Mutational analysis of a nanobody against an XRE-family helix-turn-helix domain

The target was the helix-turn-helix domain of an XRE-family DNA-binding transcriptional regulator from Allisonella histaminiformans. The site comprised two helical stretches, one rich in basic residues and the other largely nonpolar, together with adjoining loops. All structures and binding outcomes described here were predicted by computation, and none was measured.

Target sequence: MNAKELIGEMVNERMAKGWTQYRLAKKSGISREAIAKIERGNRTPNLTTFIVLMGAMGIEIELKKESEKK

Starting nanobody sequence: QVQLQESGGGLVQAGGSLRLSCAASGRTFSFLTVGWFRQAPGKEREFVATVSPLDGSTVYADFVKGRFTLSRDNAKNMVYLQMNSLKPEDTAVYYCGAIFSLRAQIEADEYDYWGQGTQVTVSS

Computed backbone of the complex, before any changes:
């Protein structure tokens, strides 16, 4: 999964919740303008911004190790 | 999962001090705005103070300005409320709340995670 696909998942989640960009901005403390640019693909969010946007929508991000064995 | 646990409440005489602590679990603390709210019997939950994760900026309710000091320790996942010059009207259950937000939030209904509360009782 690449960055564009991750942003697409984020947009899908916002829309599934019925939230406007304004509602996500109010909740996350990230400006509506920044959210709009990110969603259009005109701006790549840093990791903090992405984690806070997803967390504001109730989504926690976890790392998975595919081949870890003991 | 964000879990919050308050401590430090108790009984104190007017003019006294208490230090409340909010311990947060999990690895996401540095992305959370954390706030203190209080609730007296028969009243709505009232904003006390909040601290944002980015610059550590704080906002205080007018009634507590100058008496309470809020601080956060991201390394220990702790937020502290130092309460000085306590008055009987400060008697309440104090709640720690958290939300994924880079902005200080003063509305209780914006907070998603809550502790169980700690009782503060100030006698005259």
């Amino acid at each position: 999964m690449n960055a564009k696909e991750l942003i697409g998942e984020m947009v899908n989640e916002r829309m599934a919740k019925g939230w406007t960009q304004y509602r996500l901005a109010k909740k996350s403390g990230i400006s509506r303008e920044a959210i709009a640019k990110i969603e259009r693909g005109n701006r790549t969010p840093n990791l903090t911004t992405f984690i806070v946007l997803m967390g504001a929508m109730g989504i926690e991000i976890e790392l998975k190790k595919e081949s870890e064995k003991k | 999962q964000v879990q919050l646990q308050e401590s430090g409440g108790g009984l104190v005489q007017a003019g006294g001090s208490l230090r409340l602590s909010c311990a947060a679990s999990g690895r996401t603390f540095s992305f959370l705005t954390v706030g203190w709210f209080r609730q007296a019997p028969g009243k709505e939950r009232e904003f006390v103070a909040t601290v944002s994760p980015l610059d550590g900026s704080t906002v205080y309710a007018d009634f507590v300005k100058g008496r309470f000091t809020l601080s956060r320790d991201n390394a220990k996942n702790m937020v502290y409320l130092q309460m000085n010059s306590l008055k009987p009207e400060d008697t309440a259950v104090y709640y720690c709340g958290a939300i994924f937000s880079l902005r200080a939030q003063i509305e209780a209904d914006e907070y998603d995670y809550w502790g169980q509360g700690t009782q503060v009782t100030v006698s005259s």

Residues are numbered sequentially along each chain, without an antibody numbering scheme. On the target, Arg23, Lys26, Lys27 and Ser28 formed the polar helical stretch, followed by Gly29 and Ile30 in a loop. Thr48, Ile51, Val52, Gly55 and Ala56 formed the other stretch, with Glu60 in a loop beyond it. The nanobody engaged this surface mainly through CDR3, with Phe31 from CDR1. Each step was compared with the baseline, the best design up to that point.

In the first step, mutating Phe100 to Leu in CDR3 made predicted binding far worse. The phenylalanine had rested on the target's Gly55, whereas the mutant could not be placed with confidence. Glycine leaves a helix surface exposed, which a flat ring probably covered better than a branched side chain.

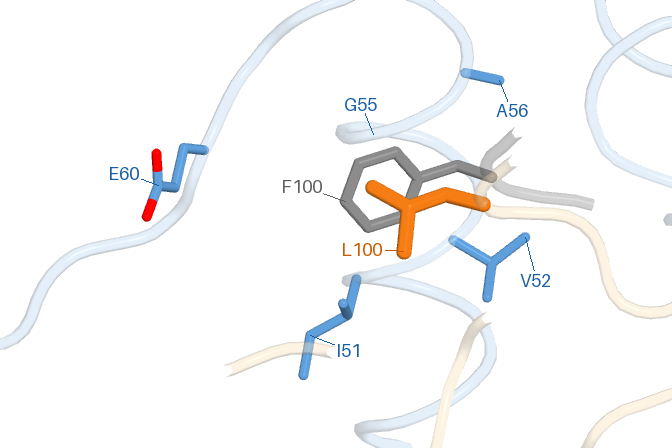
Phe100 to Leu beside the target's Gly55, Ala56 and Glu60, with the old side chain gray, the new one orange and target residues blue. The close-ups each come from a single predicted structure, whose polar contacts are dashed; the text counts only contacts that most of the models share.

The predicted effect on affinity of Glu110 to Gly, also in CDR3, was detrimental. The glutamate had formed salt bridges with the target's Arg23 and Lys26 and a backbone hydrogen bond to Lys27. Glycine only grazed Lys27, and the binder's Gln105 lost its hydrogen bond to the Lys26 backbone. Removing an acid from this basic patch was the likely cost.

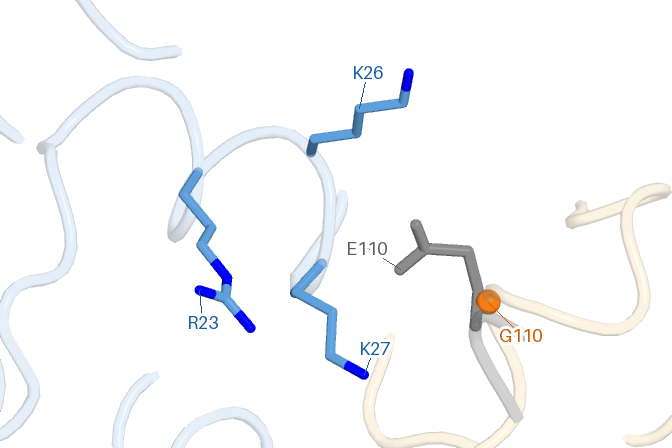
Glu110 to Gly with the target's Arg23, Lys26 and Lys27.

When Phe100 to Trp was applied, predicted binding went down. Tryptophan reached beyond the target's Gly55 to Ala56 and Glu60, but the wider contact did not help, perhaps because the double ring fitted less comfortably.

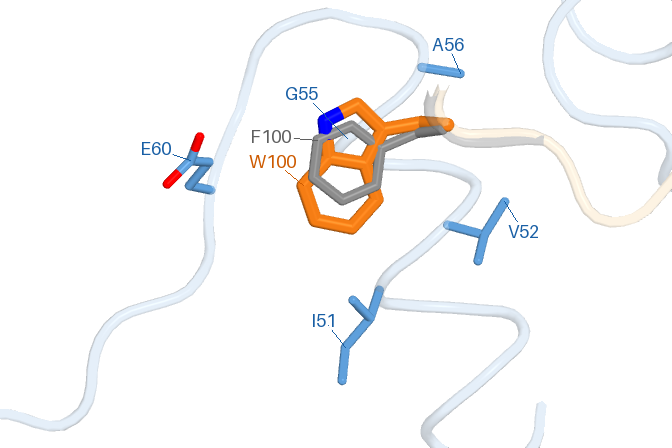
Phe100 to Trp with the target's Gly55, Ala56 and Glu60.

With Glu110 to Arg, modelled binding got worse. The salt bridges gave way to a positive charge near the target's Lys26, presumably replacing attraction with repulsion. The starting design remained the baseline.

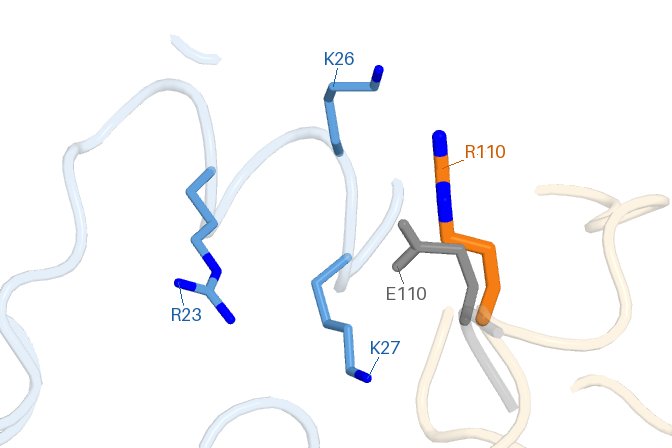
Glu110 to Arg with the target's Arg23, Lys26 and Lys27.

The expected effect of Ile99 to Val in CDR3 was beneficial, and this design became the baseline. Both residues lay against the target's Lys27, but the hydrogen bond to the Lys26 backbone passed from the binder's Gln105 to its Arg103. The smaller side chain may have let the loop settle differently.

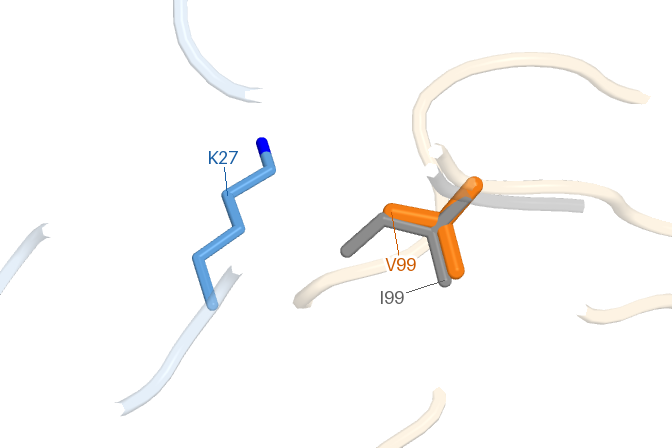
Ile99 to Val with the target's Lys27.

When Ala108 to Glu was introduced in CDR3, predicted binding stayed about flat, and the mutation was not kept. Neither residue made steady contact with the target, so the added acid apparently found no partner.

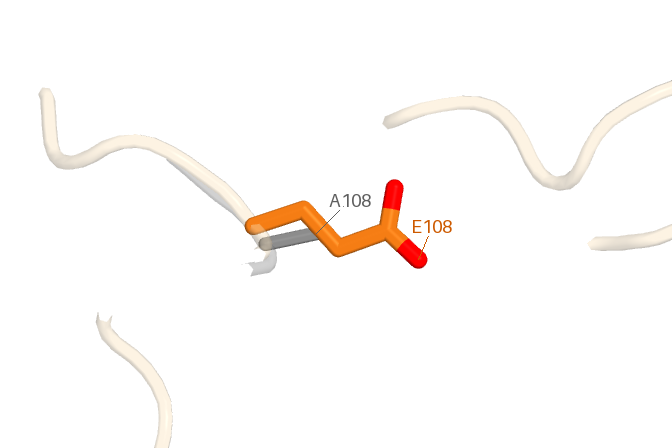
Ala108 to Glu, with no target residue near enough to draw.

In the case of Arg103 to Tyr, predicted binding became far worse. This CDR3 arginine had packed against the target's Lys26 and Gly29 and hydrogen-bonded to the Lys26 backbone. Tyrosine retained only the Gly29 contact. The binder's Gln105 gained hydrogen bonds to the backbone of Lys26 and Lys27, but these seemingly could not replace the arginine.

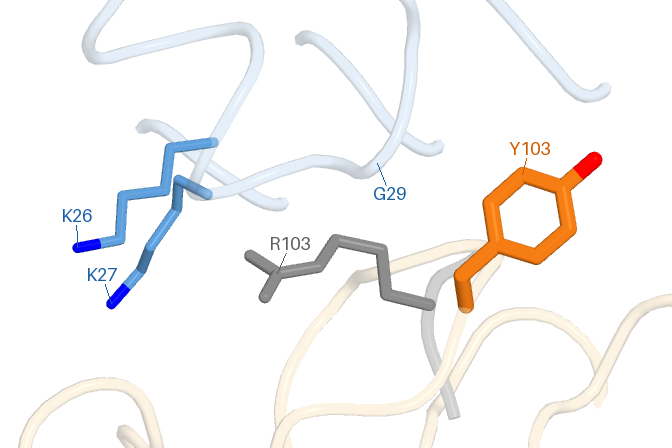
Arg103 to Tyr with the target's Lys26, Lys27 and Gly29.

The computed effect on affinity of Ala104 to Pro was favorable, and it joined Val99 in the baseline. Neither residue touched the target steadily, but the neighboring Gln105 gained hydrogen bonds to the backbone of the target's Lys26 and Lys27. Proline restricts the main chain and may have held CDR3 in a suitable shape.

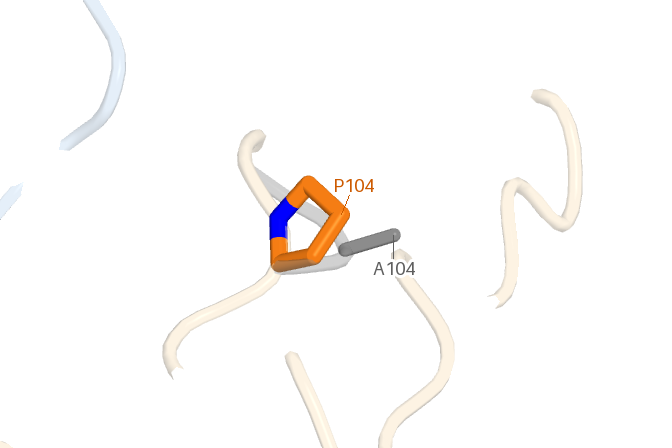
Ala104 to Pro, with no target residue near enough to draw.

When Phe100 to Leu was applied to this baseline, predicted binding fell sharply. As before, replacing the ring on the target's Gly55 left no reliable pose, so the changes elsewhere in CDR3 had not relieved the apparent need for it.

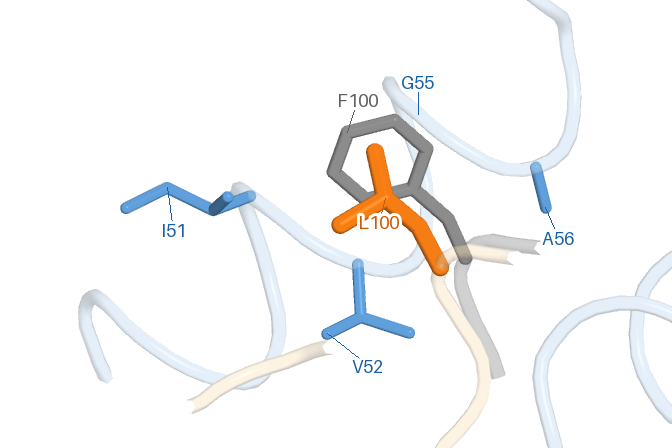
Phe100 to Leu with the target's Val52, Gly55 and Ala56.

With Phe31 to Trp, Leu54 to Tyr, Ser101 to Arg and Glu110 to Asp together, modelled binding got far worse, and no dependable pose emerged. Phe31 had covered the target's Thr48, Ile51 and Val52, while Leu54 in CDR2 had made no steady contact. Ser101 had lain against Ser28 and hydrogen-bonded to the Lys27 backbone, and Glu110 had paired with Arg23. Crowding at positions 31 and 101 was plausible, but no single mutation could be blamed.

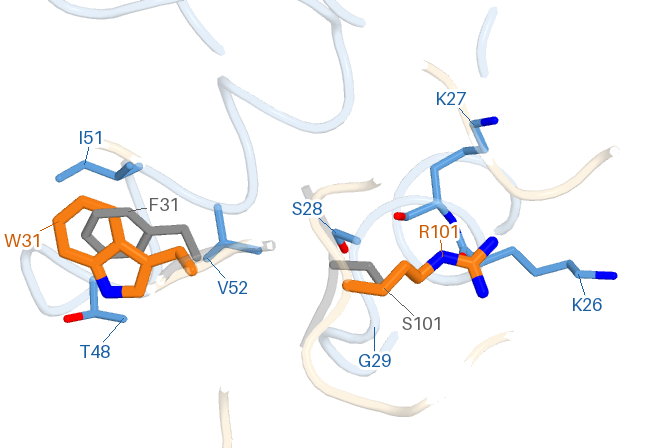
Ser101 to Arg and Phe31 to Trp with the target's Lys27, Ser28, Thr48, Ile51 and Val52.

The predicted effect of Leu102 to Arg in CDR3 was unfavorable. Arginine preserved the main-chain hydrogen bond with the target's Ser28 and the packing on Ile30 and Val52, although the binder's Gln1 lost its backbone hydrogen bond to Glu60. A charge probably suited this nonpolar surface poorly.

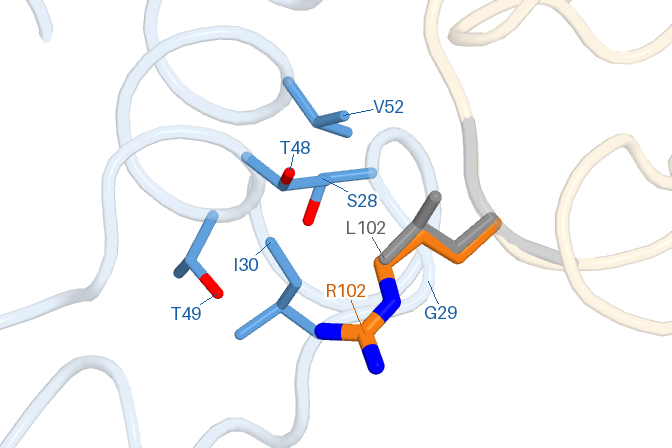
Leu102 to Arg with the target's Ser28, Ile30 and Val52.

When Val34 to Ile, Phe100 to Tyr, Gln105 to Ile and Asp109 to Glu were applied together, predicted binding went up, and all four entered the baseline. Tyr100 stayed on the target's Gly55 and added packing and a hydrogen bond with Glu60. Ile105 gave up the glutamine's hydrogen bonds and only brushed Lys27, to which the binder's Glu110 also lost its backbone bond. Positions 34 in CDR1 and 109 in CDR3 had no steady contact before or after. The gain could not be assigned to any one mutation.

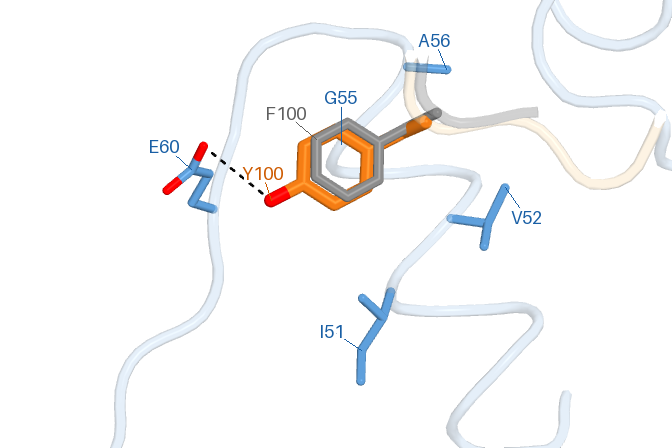
Phe100 to Tyr with the target's Gly55, Ala56 and Glu60.

For Leu102 to Gln, Arg103 to Asp, Ile105 to Val and Glu110 to Gln combined, expected binding became far worse. Gln102 kept the leucine's contacts but put a polar group on the target's Ile30 and Val52. Asp103 lost the hydrogen bond to Lys26, Val105 made no steady contact, and Gln110 traded the Arg23 salt bridge for a backbone bond to Lys27. The binder's Val99 and Ser101 also lost contacts with Lys27. Several of these changes may have contributed.

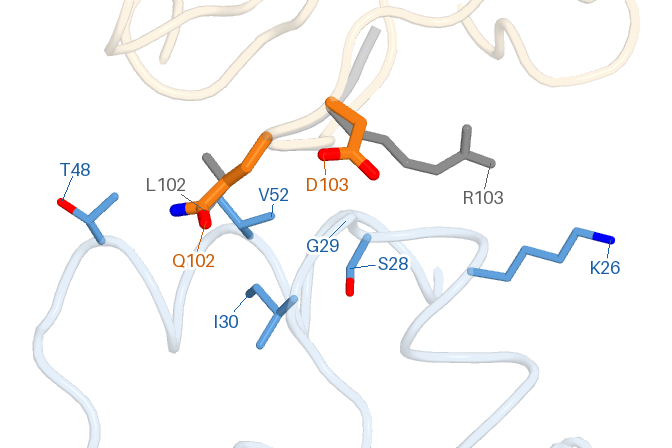
Leu102 to Gln and Arg103 to Asp with the target's Lys26, Gly29, Ile30 and Val52.

The modelled effect on affinity of Arg103 to Leu was detrimental. Like tyrosine, leucine kept the contact with the target's Gly29 but lost the hydrogen bond to the Lys26 backbone. That bond appeared to outweigh any repulsion between the arginine and Lys26.

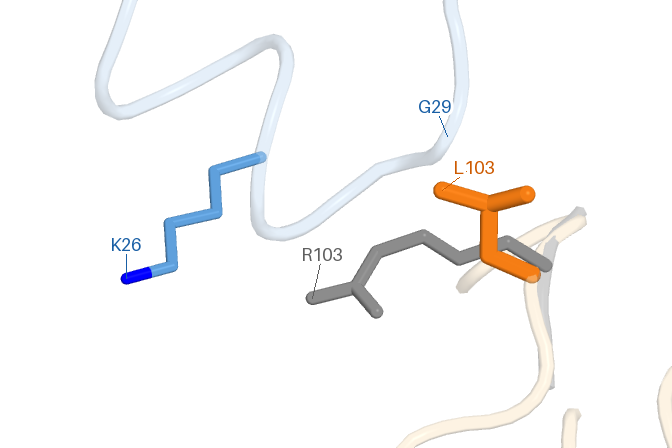
Arg103 to Leu with the target's Lys26 and Gly29.

When Phe31 to Leu was introduced, predicted binding stayed about level, and the baseline kept phenylalanine. Leucine covered the same Thr48, Ile51 and Val52 on the target, suggesting that this patch did not require a ring.

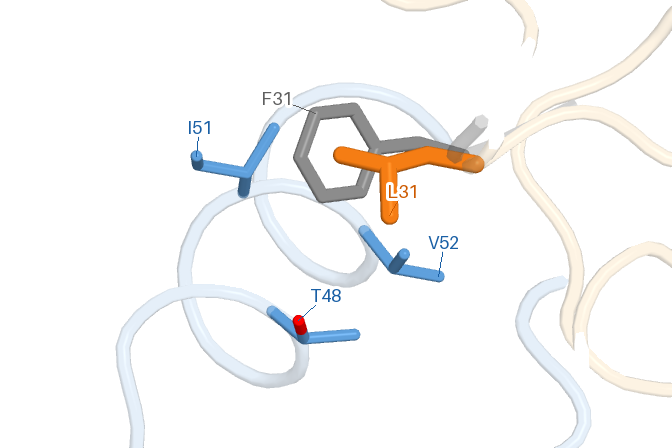
Phe31 to Leu with the target's Thr48, Ile51 and Val52.

With Glu110 to Lys, computed binding got worse. The salt bridge with the target's Arg23 disappeared, leaving only a glancing contact with Lys27. As with glycine and arginine, loss of the acid was the likely cause.

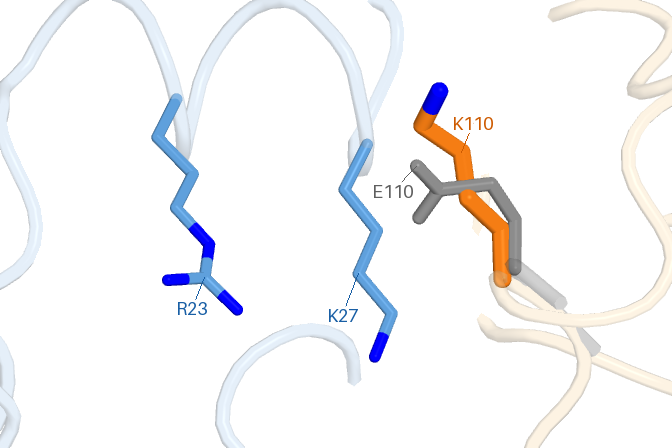
Glu110 to Lys with the target's Arg23 and Lys27.

The expected effect of Phe31 to Lys was adverse. Lysine still lay on the target's Thr48, Ile51 and Val52, and the binder's Arg103 gained packing against Lys26. Since leucine had been tolerated, the likely penalty was a charge on a largely nonpolar patch.

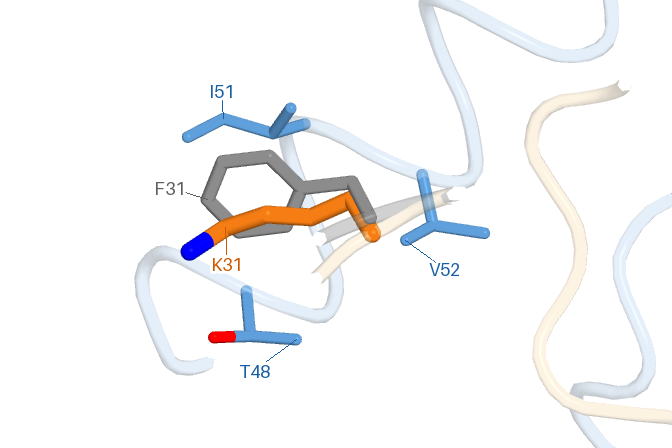
Phe31 to Lys with the target's Thr48, Ile51 and Val52.

When Tyr100 to Phe was applied, predicted binding stayed about flat, and tyrosine was retained. Phenylalanine packed against the target's Gly55 and Glu60 without the hydrogen bond. The hydroxyl therefore seemed to add little, and the earlier four-mutation gain probably owed more to the other changes.

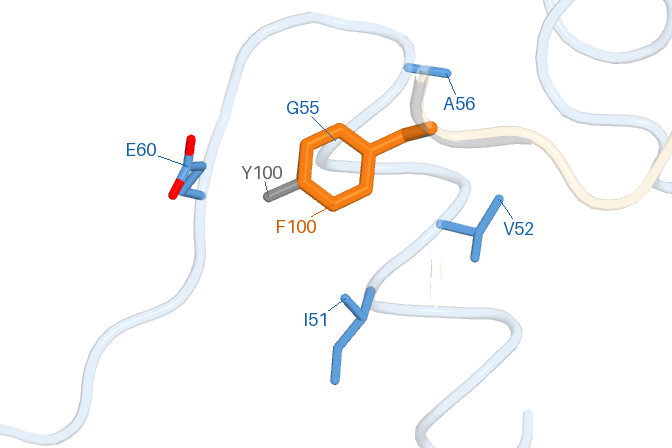
Tyr100 to Phe with the target's Gly55, Ala56 and Glu60.

The best design carried Val34 to Ile, Ile99 to Val, Phe100 to Tyr, Ala104 to Pro, Gln105 to Ile and Asp109 to Glu. It was predicted to bind far better than the start, with a confidently modelled interface.

Final nanobody sequence: QVQLQESGGGLVQAGGSLRLSCAASGRTFSFLTIGWFRQAPGKEREFVATVSPLDGSTVYADFVKGRFTLSRDNAKNMVYLQMNSLKPEDTAVYYCGAVYSLRPIIEAEEYDYWGQGTQVTVSS

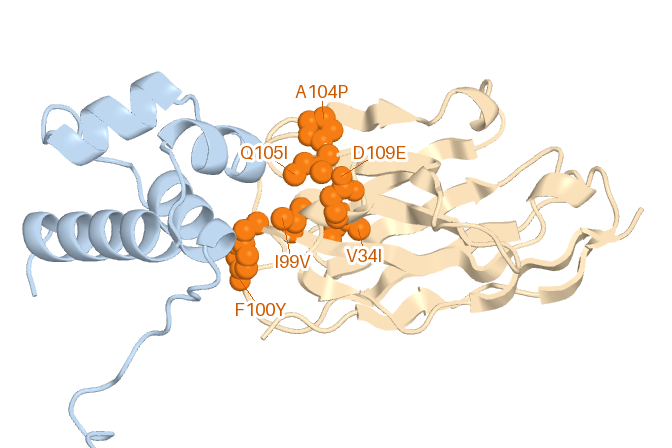
The whole final complex, with the target pale blue, the binder pale orange and side chains that differ from the start as orange spheres.

Overall, the predictions favored a single aromatic ring, Phe or Tyr, at binder position 100 over the target's Gly55. They favored nonpolar residues on the hydrophobic surface, with Phe or Leu at 31 and Leu at 102. On the polar side, they favored Arg103 for its hydrogen bond to the Lys26 backbone and Glu110 opposite Arg23, with Val99 and Pro104 probably shaping the loop. The binder's Ser101 bonded to the backbone of Lys27 and Ser28, Asp112 paired with Lys27, and Tyr113 bonded to Glu60, although none was tested alone. The predictions argued against Leu or Trp at 100, positive charge at 31, 102 or 110, removal of the acid at 110, and Tyr or Leu in place of Arg103.